User: What surface does this nanobody cover on its target, the ribonuclease P protein component from Actinomycetota?

Target: MLARGNRMRNSQDFRQTIRSGKRSARPTLVAHVVPGGSGYTSVGFVVSKAVGPAVVRNRVKRRLRHLMRDRIERLPPGSRLVIRALPESARHSASSLCRDLDGALAKCGVL

Starting nanobody: EVKLVESGGGLVQPGGSLRLSCAASGGAVSDYTMGWYRQTPGKQRDLVADIKPDGSLKYGDSVKGRFTISRDNTKNTVYLQMNSLKPEDTAVYYCARRHTIDDPDHFIYTIYWGQGTQVTVSS

Co-folded model of the target and the binder:
């Protein structure tokens, strides 16, 4: 669906967001947020091998994708957001992930 | 570069009609979920309508039956036909293109926004 050029730009946005964004760490995830300032809103989730095997990572990805679908339209336009799943995300419920996501976004001032 | 340019806004009386246009570049409108959103001061942007690549449509509850989203793939343009306009429809209307990357170790949502066009419904 996406062109490779978009993927390359989004990777640089990832690194810039992590480097310069406001950070909020929760038990299951870390949020990095740059509110506003661009012509597009971008939200990324990183679910690395530290979270677990592929089956586990896919489950955590699906949960976070579902939670963000309800929230992305409510972010300030032009926001860039990176959510990094921590290993504990594999061992917690969907409701725990939801609570951590909302807490992190609230602390960063974007929801 | 993705670019979305809205036009067609203006001042109209209650009960009137407007047609908004979104001229797009940087990708075919038929390849992405394209949508219209609206925003009043101090509030979040609300979905008005979207059209998916497969042609399926979604409308906000307050505009169902009155608004119609469509696209013209040869002009790479998305439209919003707005009929039976009410004062509550007064807002800035934004075109949006939604984008998703799903790789093994990360997932990205992106929304590209236009600059917006003002619609004012007033007697």
């Amino acid at each position: 669906m996406l062109a490779r050029g978009n993927r390359m730009r989004n990777s640089q946005d990832f690194r810039q967001t992590i480097r310069s964004g406001k950070r909020s760490a929760r038990p299951t995830l870390v949020a990095h947020v740059v509110p506003g300032g661009s012509g597009y809103t971008s939200v990324g989730f990183v679910v690395s091998k530290a979270v677990g095997p592929a089956v586990v990572r896919n489950r955590v990805k699906r949960r976070l994708r579902h939670l963000m679908r309800d929230r992305i339209e409510r972010l300030p336009p032009g926001s860039r957001l990176v959510i990094r799943a921590l290993p504990e995300s594999a061992r917690h419920s969907a409701s725990s992930l939801c609570r951590d996501l909302d807490g992190a976004l609230a602390k960063c001032g974007v929801l | 570069e993705v670019k979305l340019v809205e036009s067609g806004g203006g001042l109209v009386q209650p009960g009137g009609s407007l047609r908004l246009s979104c001229a797009a570049s940087g990708g075919a409108v038929s390849d992405y979920t394209m949508g219209w959103y609206r925003q009043t001061p101090g509030k979040q942007r609300d979905l008005v309508a979207d059209i998916k690549p497969d042609g399926s449509l979604k409308y906000g509850d307050s505009v169902k039956g009155r608004f119609t989203i469509s696209r013209d793939n040869t002009k790479n343009t998305v439209y919003l036909q707005m009929n039976s306009l009410k004062p509550e429809d007064t807002a800035v209307y934004y075109c949006a293109r939604r984008h998703t990357i799903d790789d093994p170790d990360h997932f990205i949502y992106t929304i590209y926004w236009g600059q917006g066009t003002q619609v004012t419904v007033s007697s």

Expert: It covers an exposed strand and the neighbouring helices, mainly through its CDR3 loop. Every structure and outcome here is computed, and none rests on a binding measurement. Numbering is sequential along each chain, without an antibody scheme. Each candidate is compared with the reference, the best design so far.

User: Is predicted binding lower or higher after I108P and Y109G in the nanobody?

Expert: Much lower. Binder Ile108 lies against target Asn10 and Phe14, while binder Tyr109 pairs its backbone with target Val43 and rests on Met68, Arg69 and Ile72. The candidate cannot be placed reliably. Proline and glycine both tend to disrupt strands, so either could be responsible.

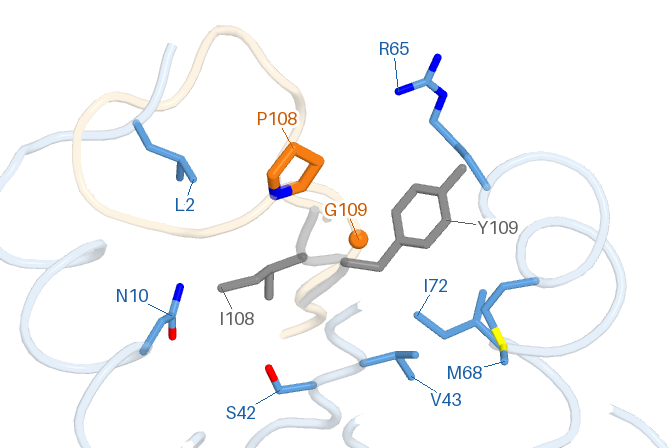
I108P and Y109G laid onto the reference pose, with old side chains gray, new ones orange and target residues, including Asn10, Val43 and Met68, blue. Each close-up shows one of several predicted models, with close polar atoms joined by dashes; the text goes by what most predictions agree on, which may be fewer bonds.

User: Does H99R compromise recognition of the target?

Expert: No, predicted recognition is essentially unaffected. Binder His99 touches target Leu2 and hydrogen-bonds to Asn6, whereas arginine only grazes Leu2. The histidine's contacts appear dispensable.

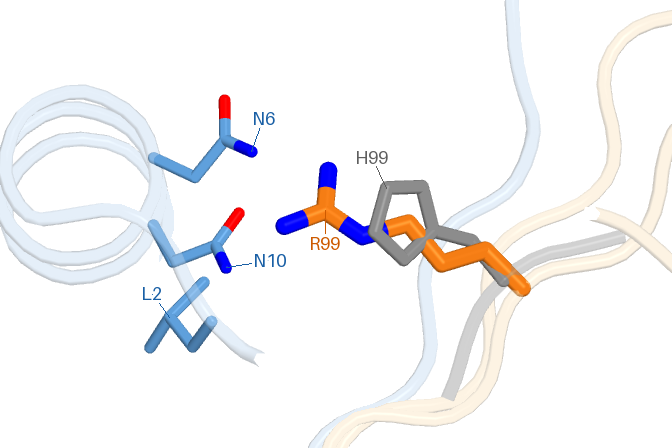
H99R near target Leu2, Asn6 and Asn10.

User: Would F107Y with Y109W tighten or loosen the grip?

Expert: Neither, the predictions suggest. Both positions keep their backbone bonds and packing partners, with binder Tyr107 adding target Lys61 and binder Trp109 adding target Arg65. The larger rings seem to fit without offering an advantage.

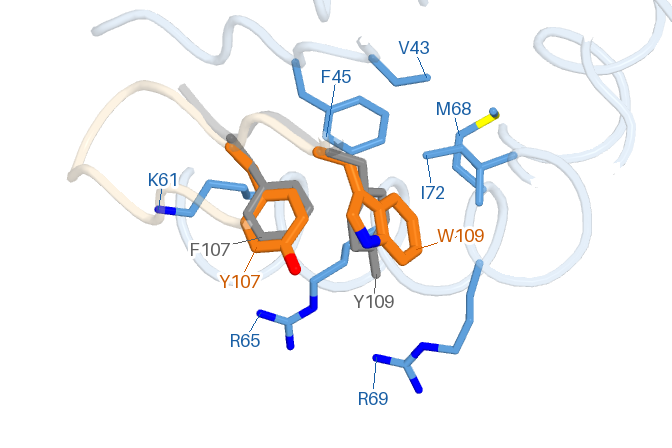
F107Y and Y109W beside target Phe45, Lys61, Arg65 and Ile72.

User: Is binding lower or higher after F107Q and I111T?

Expert: Far lower, by prediction. Binder Phe107 sits against target Phe45 and Arg65, and binder Ile111 against target Ile72. With both made polar, no dependable pose emerges. Lost hydrophobic packing is a plausible cause, though the two effects cannot be separated.

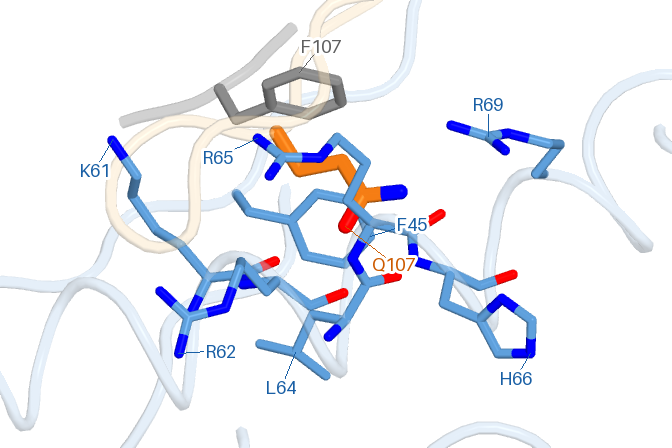
F107Q laid onto the reference pose near target Phe45, Leu64 and Arg65.

User: Do D102A and D105N compromise recognition?

Expert: No, modelled recognition is about the same. Binder Ala102 gives up the aspartate's salt bridges to target Lys61 and Arg65, and its neighbours lose contacts with target Arg7 and Lys61. Binder Asn105 retains the backbone bond to target Val47. The bridges look nonessential here.

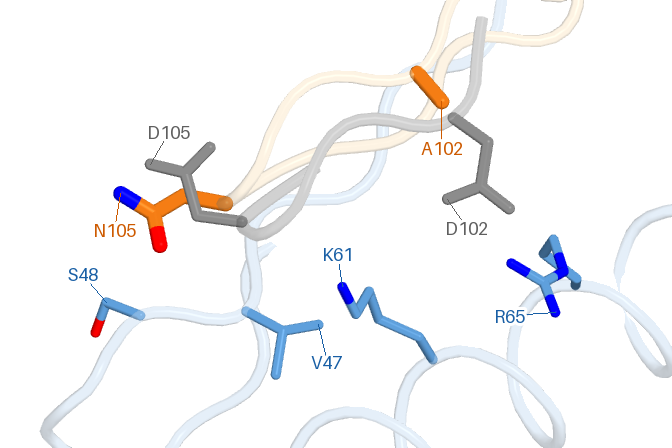
D102A and D105N with target Val47, Ser48, Lys61 and Arg65.

User: Would F107W tighten or loosen the grip?

Expert: Neither is expected. Tryptophan keeps the backbone bond to target Phe45 and the packing against Phe45 and Arg65, and also reaches Lys61. This reference apparently accommodates a larger aromatic.

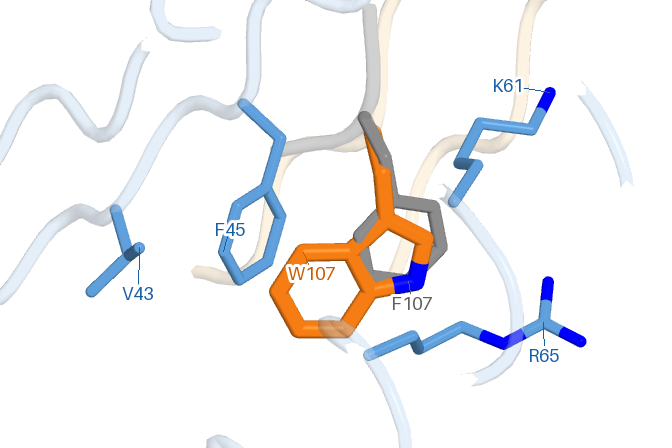
F107W beside target Val43, Phe45, Lys61 and Arg65.

User: Is binding lower or higher after D102A and I111A?

Expert: Predicted binding is lower, and the pose is uncertain. The mutations remove the charge that pairs with target Lys61 and Arg65 and the side chain covering target Ile72. Since D102A is tolerated alongside D105N, suspicion falls on I111A, although no candidate isolates it.

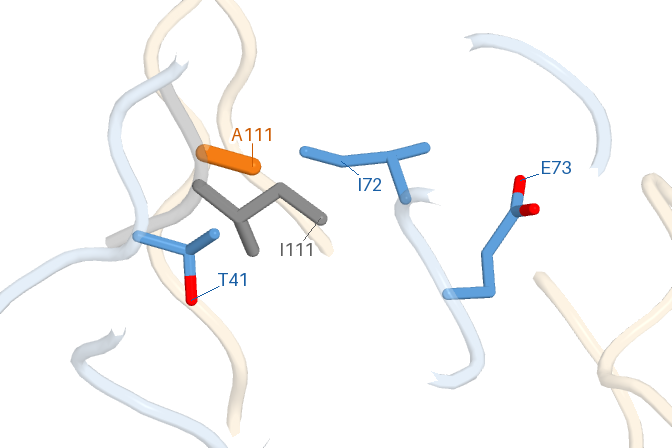
I111A near target Thr41, Ile72 and Glu73.

User: Do D105I and F107Y compromise recognition?

Expert: No, computed recognition holds level. Binder Ile105 adds packing against target Val47 and Ser48, and binder Tyr107 keeps the phenylalanine's contacts. Meanwhile, binder Asp102 loses its bridge to target Arg65, and binder Tyr109 leaves target Met68 and Arg69. Gains and losses may cancel.

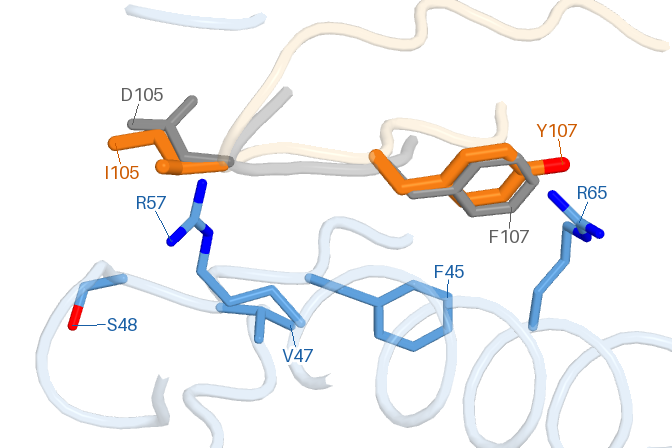
D105I and F107Y with target Phe45, Val47, Ser48 and Arg65.

User: Would H99N tighten or loosen the grip?

Expert: Tighten it, as modelled, so this candidate replaces the starting design as the reference. Asparagine gives up target Asn6 and only brushes Leu2. Elsewhere, binder Tyr109 gains a hydrogen bond to the backbone of target Arg65, while binder Ile101 leaves target Arg7. Arginine sheds the same histidine contacts without benefit, so their loss does not explain the gain, which may be indirect.

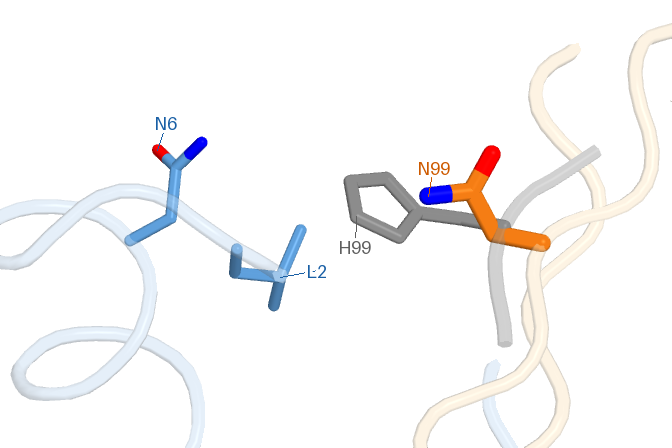
H99N near target Leu2 and Asn6.

User: Is binding lower or higher after D103G and H106Y?

Expert: Much higher, by prediction, and both mutations join H99N in the reference. Binder Gly103 keeps the backbone hydrogen bond to target Lys61. Binder Tyr106, like the histidine before it, only skims target Phe45, Val46, Val47 and Lys61. These contacts do not account for the improvement. Glycine might ease the loop's turn, but neither mutation can be credited alone.

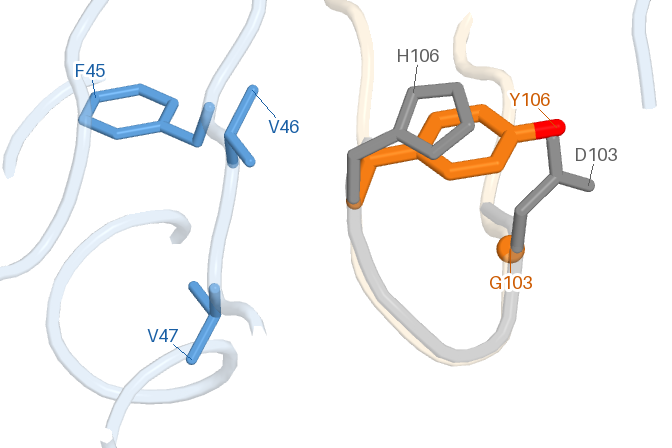
D103G and H106Y with target Phe45, Val46 and Val47.

User: Does Y109E compromise recognition?

Expert: Yes, predicted recognition suffers. Binder Tyr109 lies along target Arg65, Met68, Arg69 and Ile72 and hydrogen-bonds to the Arg65 backbone. Glutamate keeps only Ile72 and the backbone pairing with target Val43. Despite the nearby arginines, a broad ring seems to suit this helix better than a negative charge.

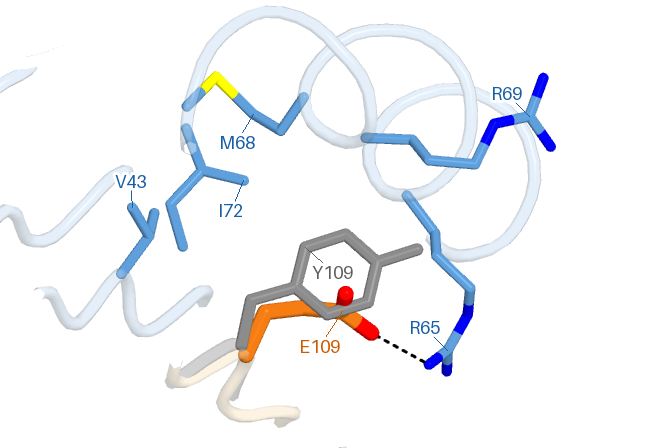
Y109E beside target Val43, Arg65, Met68, Arg69 and Ile72.

User: Would I108Y with Y112L tighten or loosen the grip?

Expert: Loosen it, according to the predictions. Binder Ile108 touches target Leu2 and Phe14; tyrosine keeps Phe14 but trades Leu2 for Asn10 and Gly44. Binder Leu112 still meets target Tyr40. Extra bulk at one position or the missing ring at the other could matter, but the contacts leave this open.

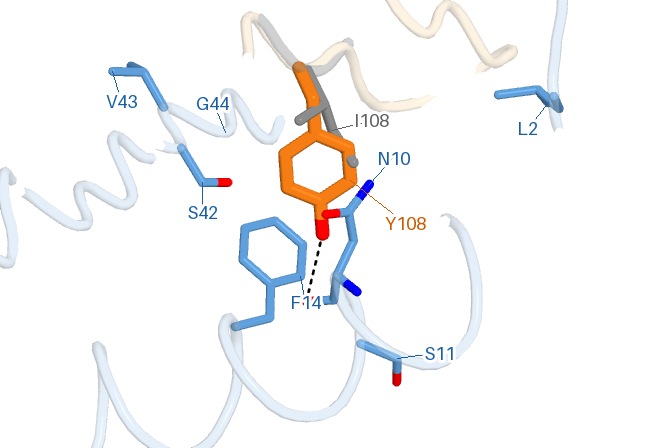
I108Y near target Leu2, Asn10, Phe14 and Gly44.

User: Is binding lower or higher after F107R?

Expert: It is predicted to be far lower. In this reference, binder Phe107 nestles among target Phe45, Lys61, Leu64 and Arg65, whereas arginine yields no reliable pose. A positive charge probably fits poorly on a hydrophobic patch bordered by basic residues.

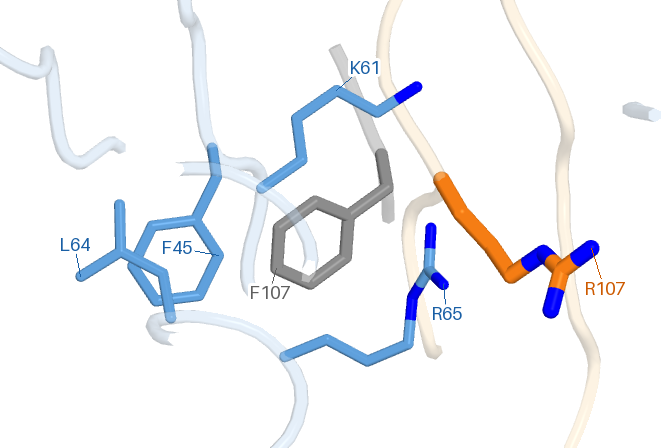
F107R laid onto the reference pose among target Phe45, Lys61, Leu64 and Arg65.

User: Do Y109Q and Y112N compromise recognition?

Expert: Yes, modelled recognition is poorer. Binder Gln109 keeps the backbone bond to target Val43 but loses all the tyrosine's helix contacts, and binder Asn112 hardly reaches target Tyr40. Either loss could contribute, and the result echoes Y109E: backbone pairing seems unable to replace ring packing.

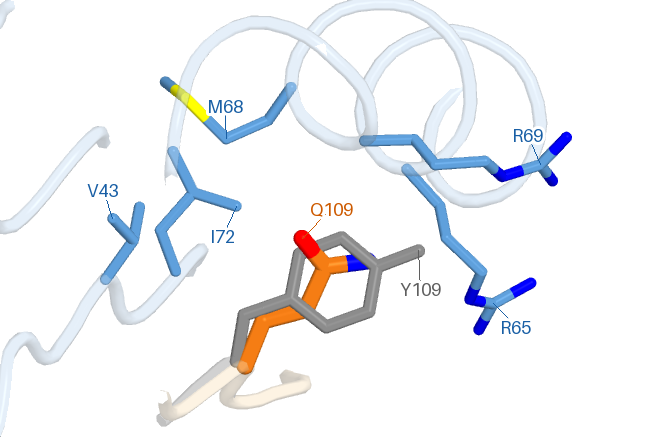
Y109Q beside target Val43, Arg65, Met68, Arg69 and Ile72.

User: Would F107S tighten or loosen the grip?

Expert: Loosen it greatly, as computed. Serine preserves the backbone bond and still touches target Phe45, Lys61 and Arg65, but not Leu64. Binder Asp102 also loses its bridge to target Lys61. So small a polar side chain probably leaves the site underfilled.

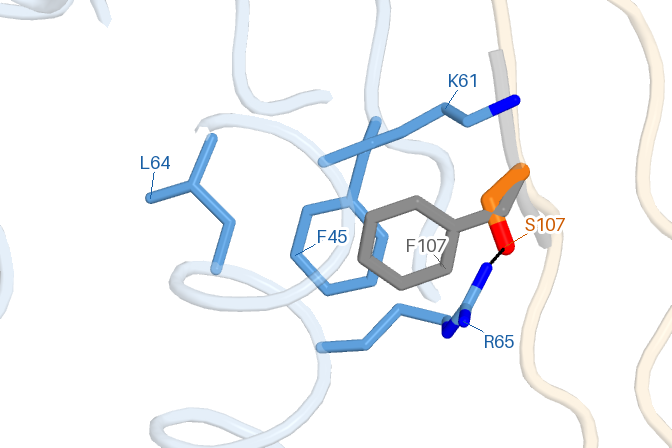
F107S among target Phe45, Lys61, Leu64 and Arg65.

User: Is binding lower or higher after F107W on the current reference?

Expert: Lower, by prediction, although the same mutation is neutral in the starting design. Tryptophan keeps target Phe45 and Arg65 but exchanges Lys61 and Leu64 for Met68 and Arg69, and binder Tyr109 loses its packing against target Arg65. The larger ring may now intrude on its neighbour's space, so tolerance need not transfer between designs.

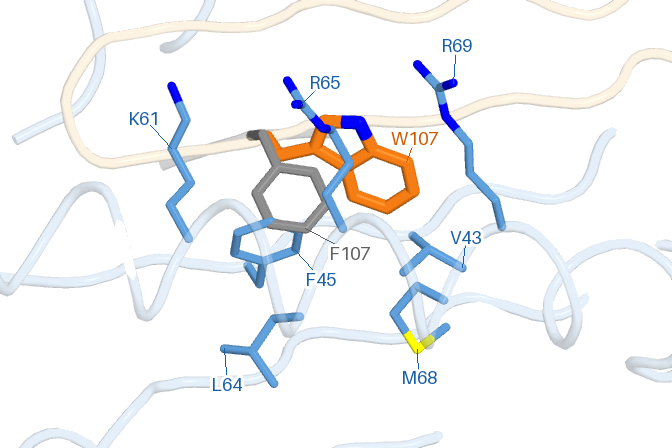
F107W with target Phe45, Leu64, Arg65, Met68 and Arg69.

User: Do I101F and F107R compromise recognition?

Expert: Yes, predicted recognition is severely compromised. Binder Phe101 reaches target Asn6, Arg7 and Asn10, where isoleucine has no lasting contact, but binder Arg107 sits near the like charge of target Arg65. The pose shifts, breaking the bonds that binder Asp102 and Gly103 make to the target. The new packing apparently cannot rescue F107R, which is damaging by itself.

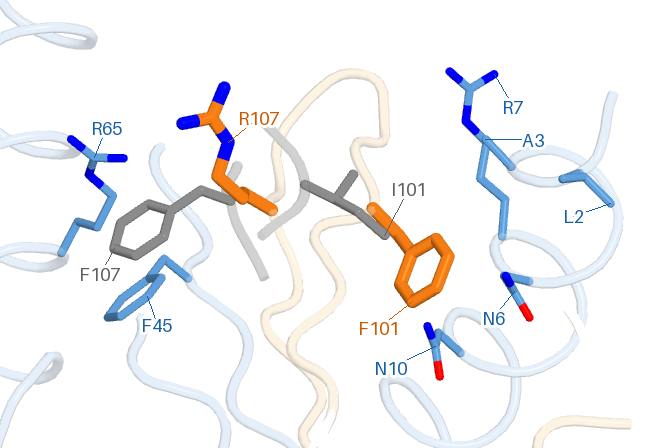
I101F and F107R with target Asn6, Arg7, Asn10, Phe45 and Arg65.

User: Would I101S with P104G tighten or loosen the grip?

Expert: Neither is predicted, so the reference stays. Binder position 101 has no consistent partner with either side chain. Binder Gly104 gains a backbone hydrogen bond to target Lys61, which proline only grazes, without evident net benefit.

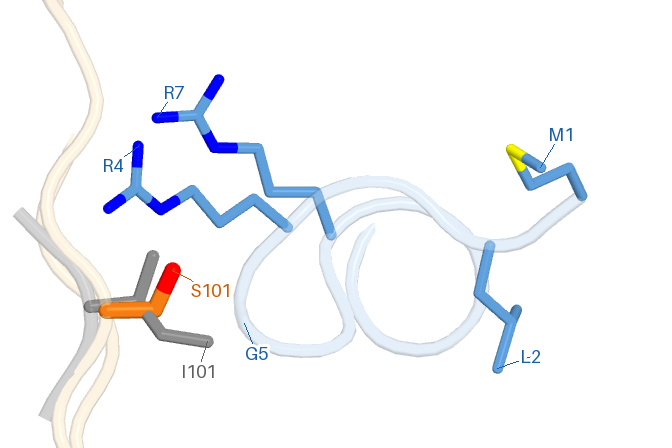
I101S near target Leu2, Arg4 and Arg7.

User: Is binding lower or higher after F107H?

Expert: Much lower, as modelled. Histidine retains the backbone bond and packing against target Phe45, Lys61 and Arg65 but misses Leu64, and binder Tyr109 loses target Met68. A smaller, more polar ring seems a poor substitute on this hydrophobic patch.

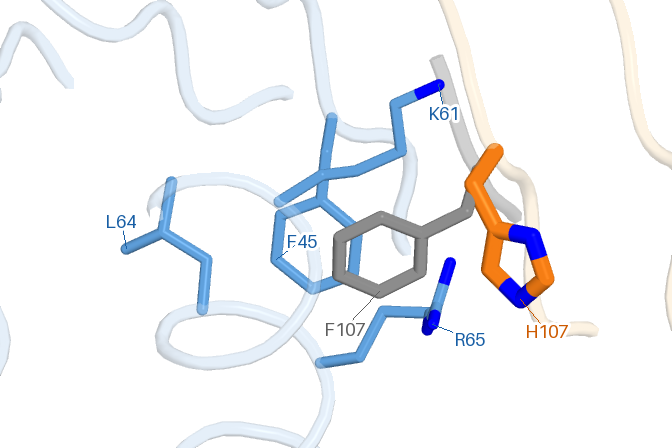
F107H among target Phe45, Lys61, Leu64 and Arg65.

User: Which candidate ranks best overall?

Expert: The one carrying H99N, D103G and H106Y. It ranks far above the start in predicted binding, with moderate confidence in its modelled interface.

Its sequence is: EVKLVESGGGLVQPGGSLRLSCAASGGAVSDYTMGWYRQTPGKQRDLVADIKPDGSLKYGDSVKGRFTISRDNTKNTVYLQMNSLKPEDTAVYYCARRNTIDGPDYFIYTIYWGQGTQVTVSS

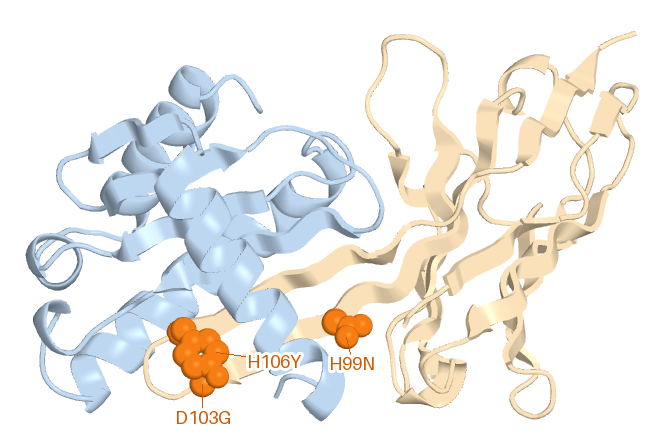
The whole final complex, with the target pale blue, the binder pale orange and side chains that differ from the start as orange spheres.

User: What does this target want from a binder?

Expert: The predictions favor an extended CDR3 running along the target's strand, with binder Asp105, Phe107, Tyr109, Ile111 and framework Trp113 pairing their backbones with target Val47, Phe45, Val43, Thr41 and Gly39, respectively.

On that backbone, they favor a hydrophobic aromatic at binder position 107, preferably phenylalanine, and a broad ring such as tyrosine at 109 against the target helix. Binder Ile108, Ile111 and Tyr112 are worth keeping, though the evidence comes only from paired mutations. Asparagine is favored at binder position 99, as is glycine at 103 together with tyrosine at 106. Salt bridges link binder Arg98 to target Glu73 and binder Asp102 to target Lys61 and Arg65, although those of Asp102 appear dispensable in the starting design.

The predictions argue against small, polar or positive side chains at binder position 107, against trading the ring at 109 for a polar chain, and against putting proline and glycine together in the middle of the paired strand.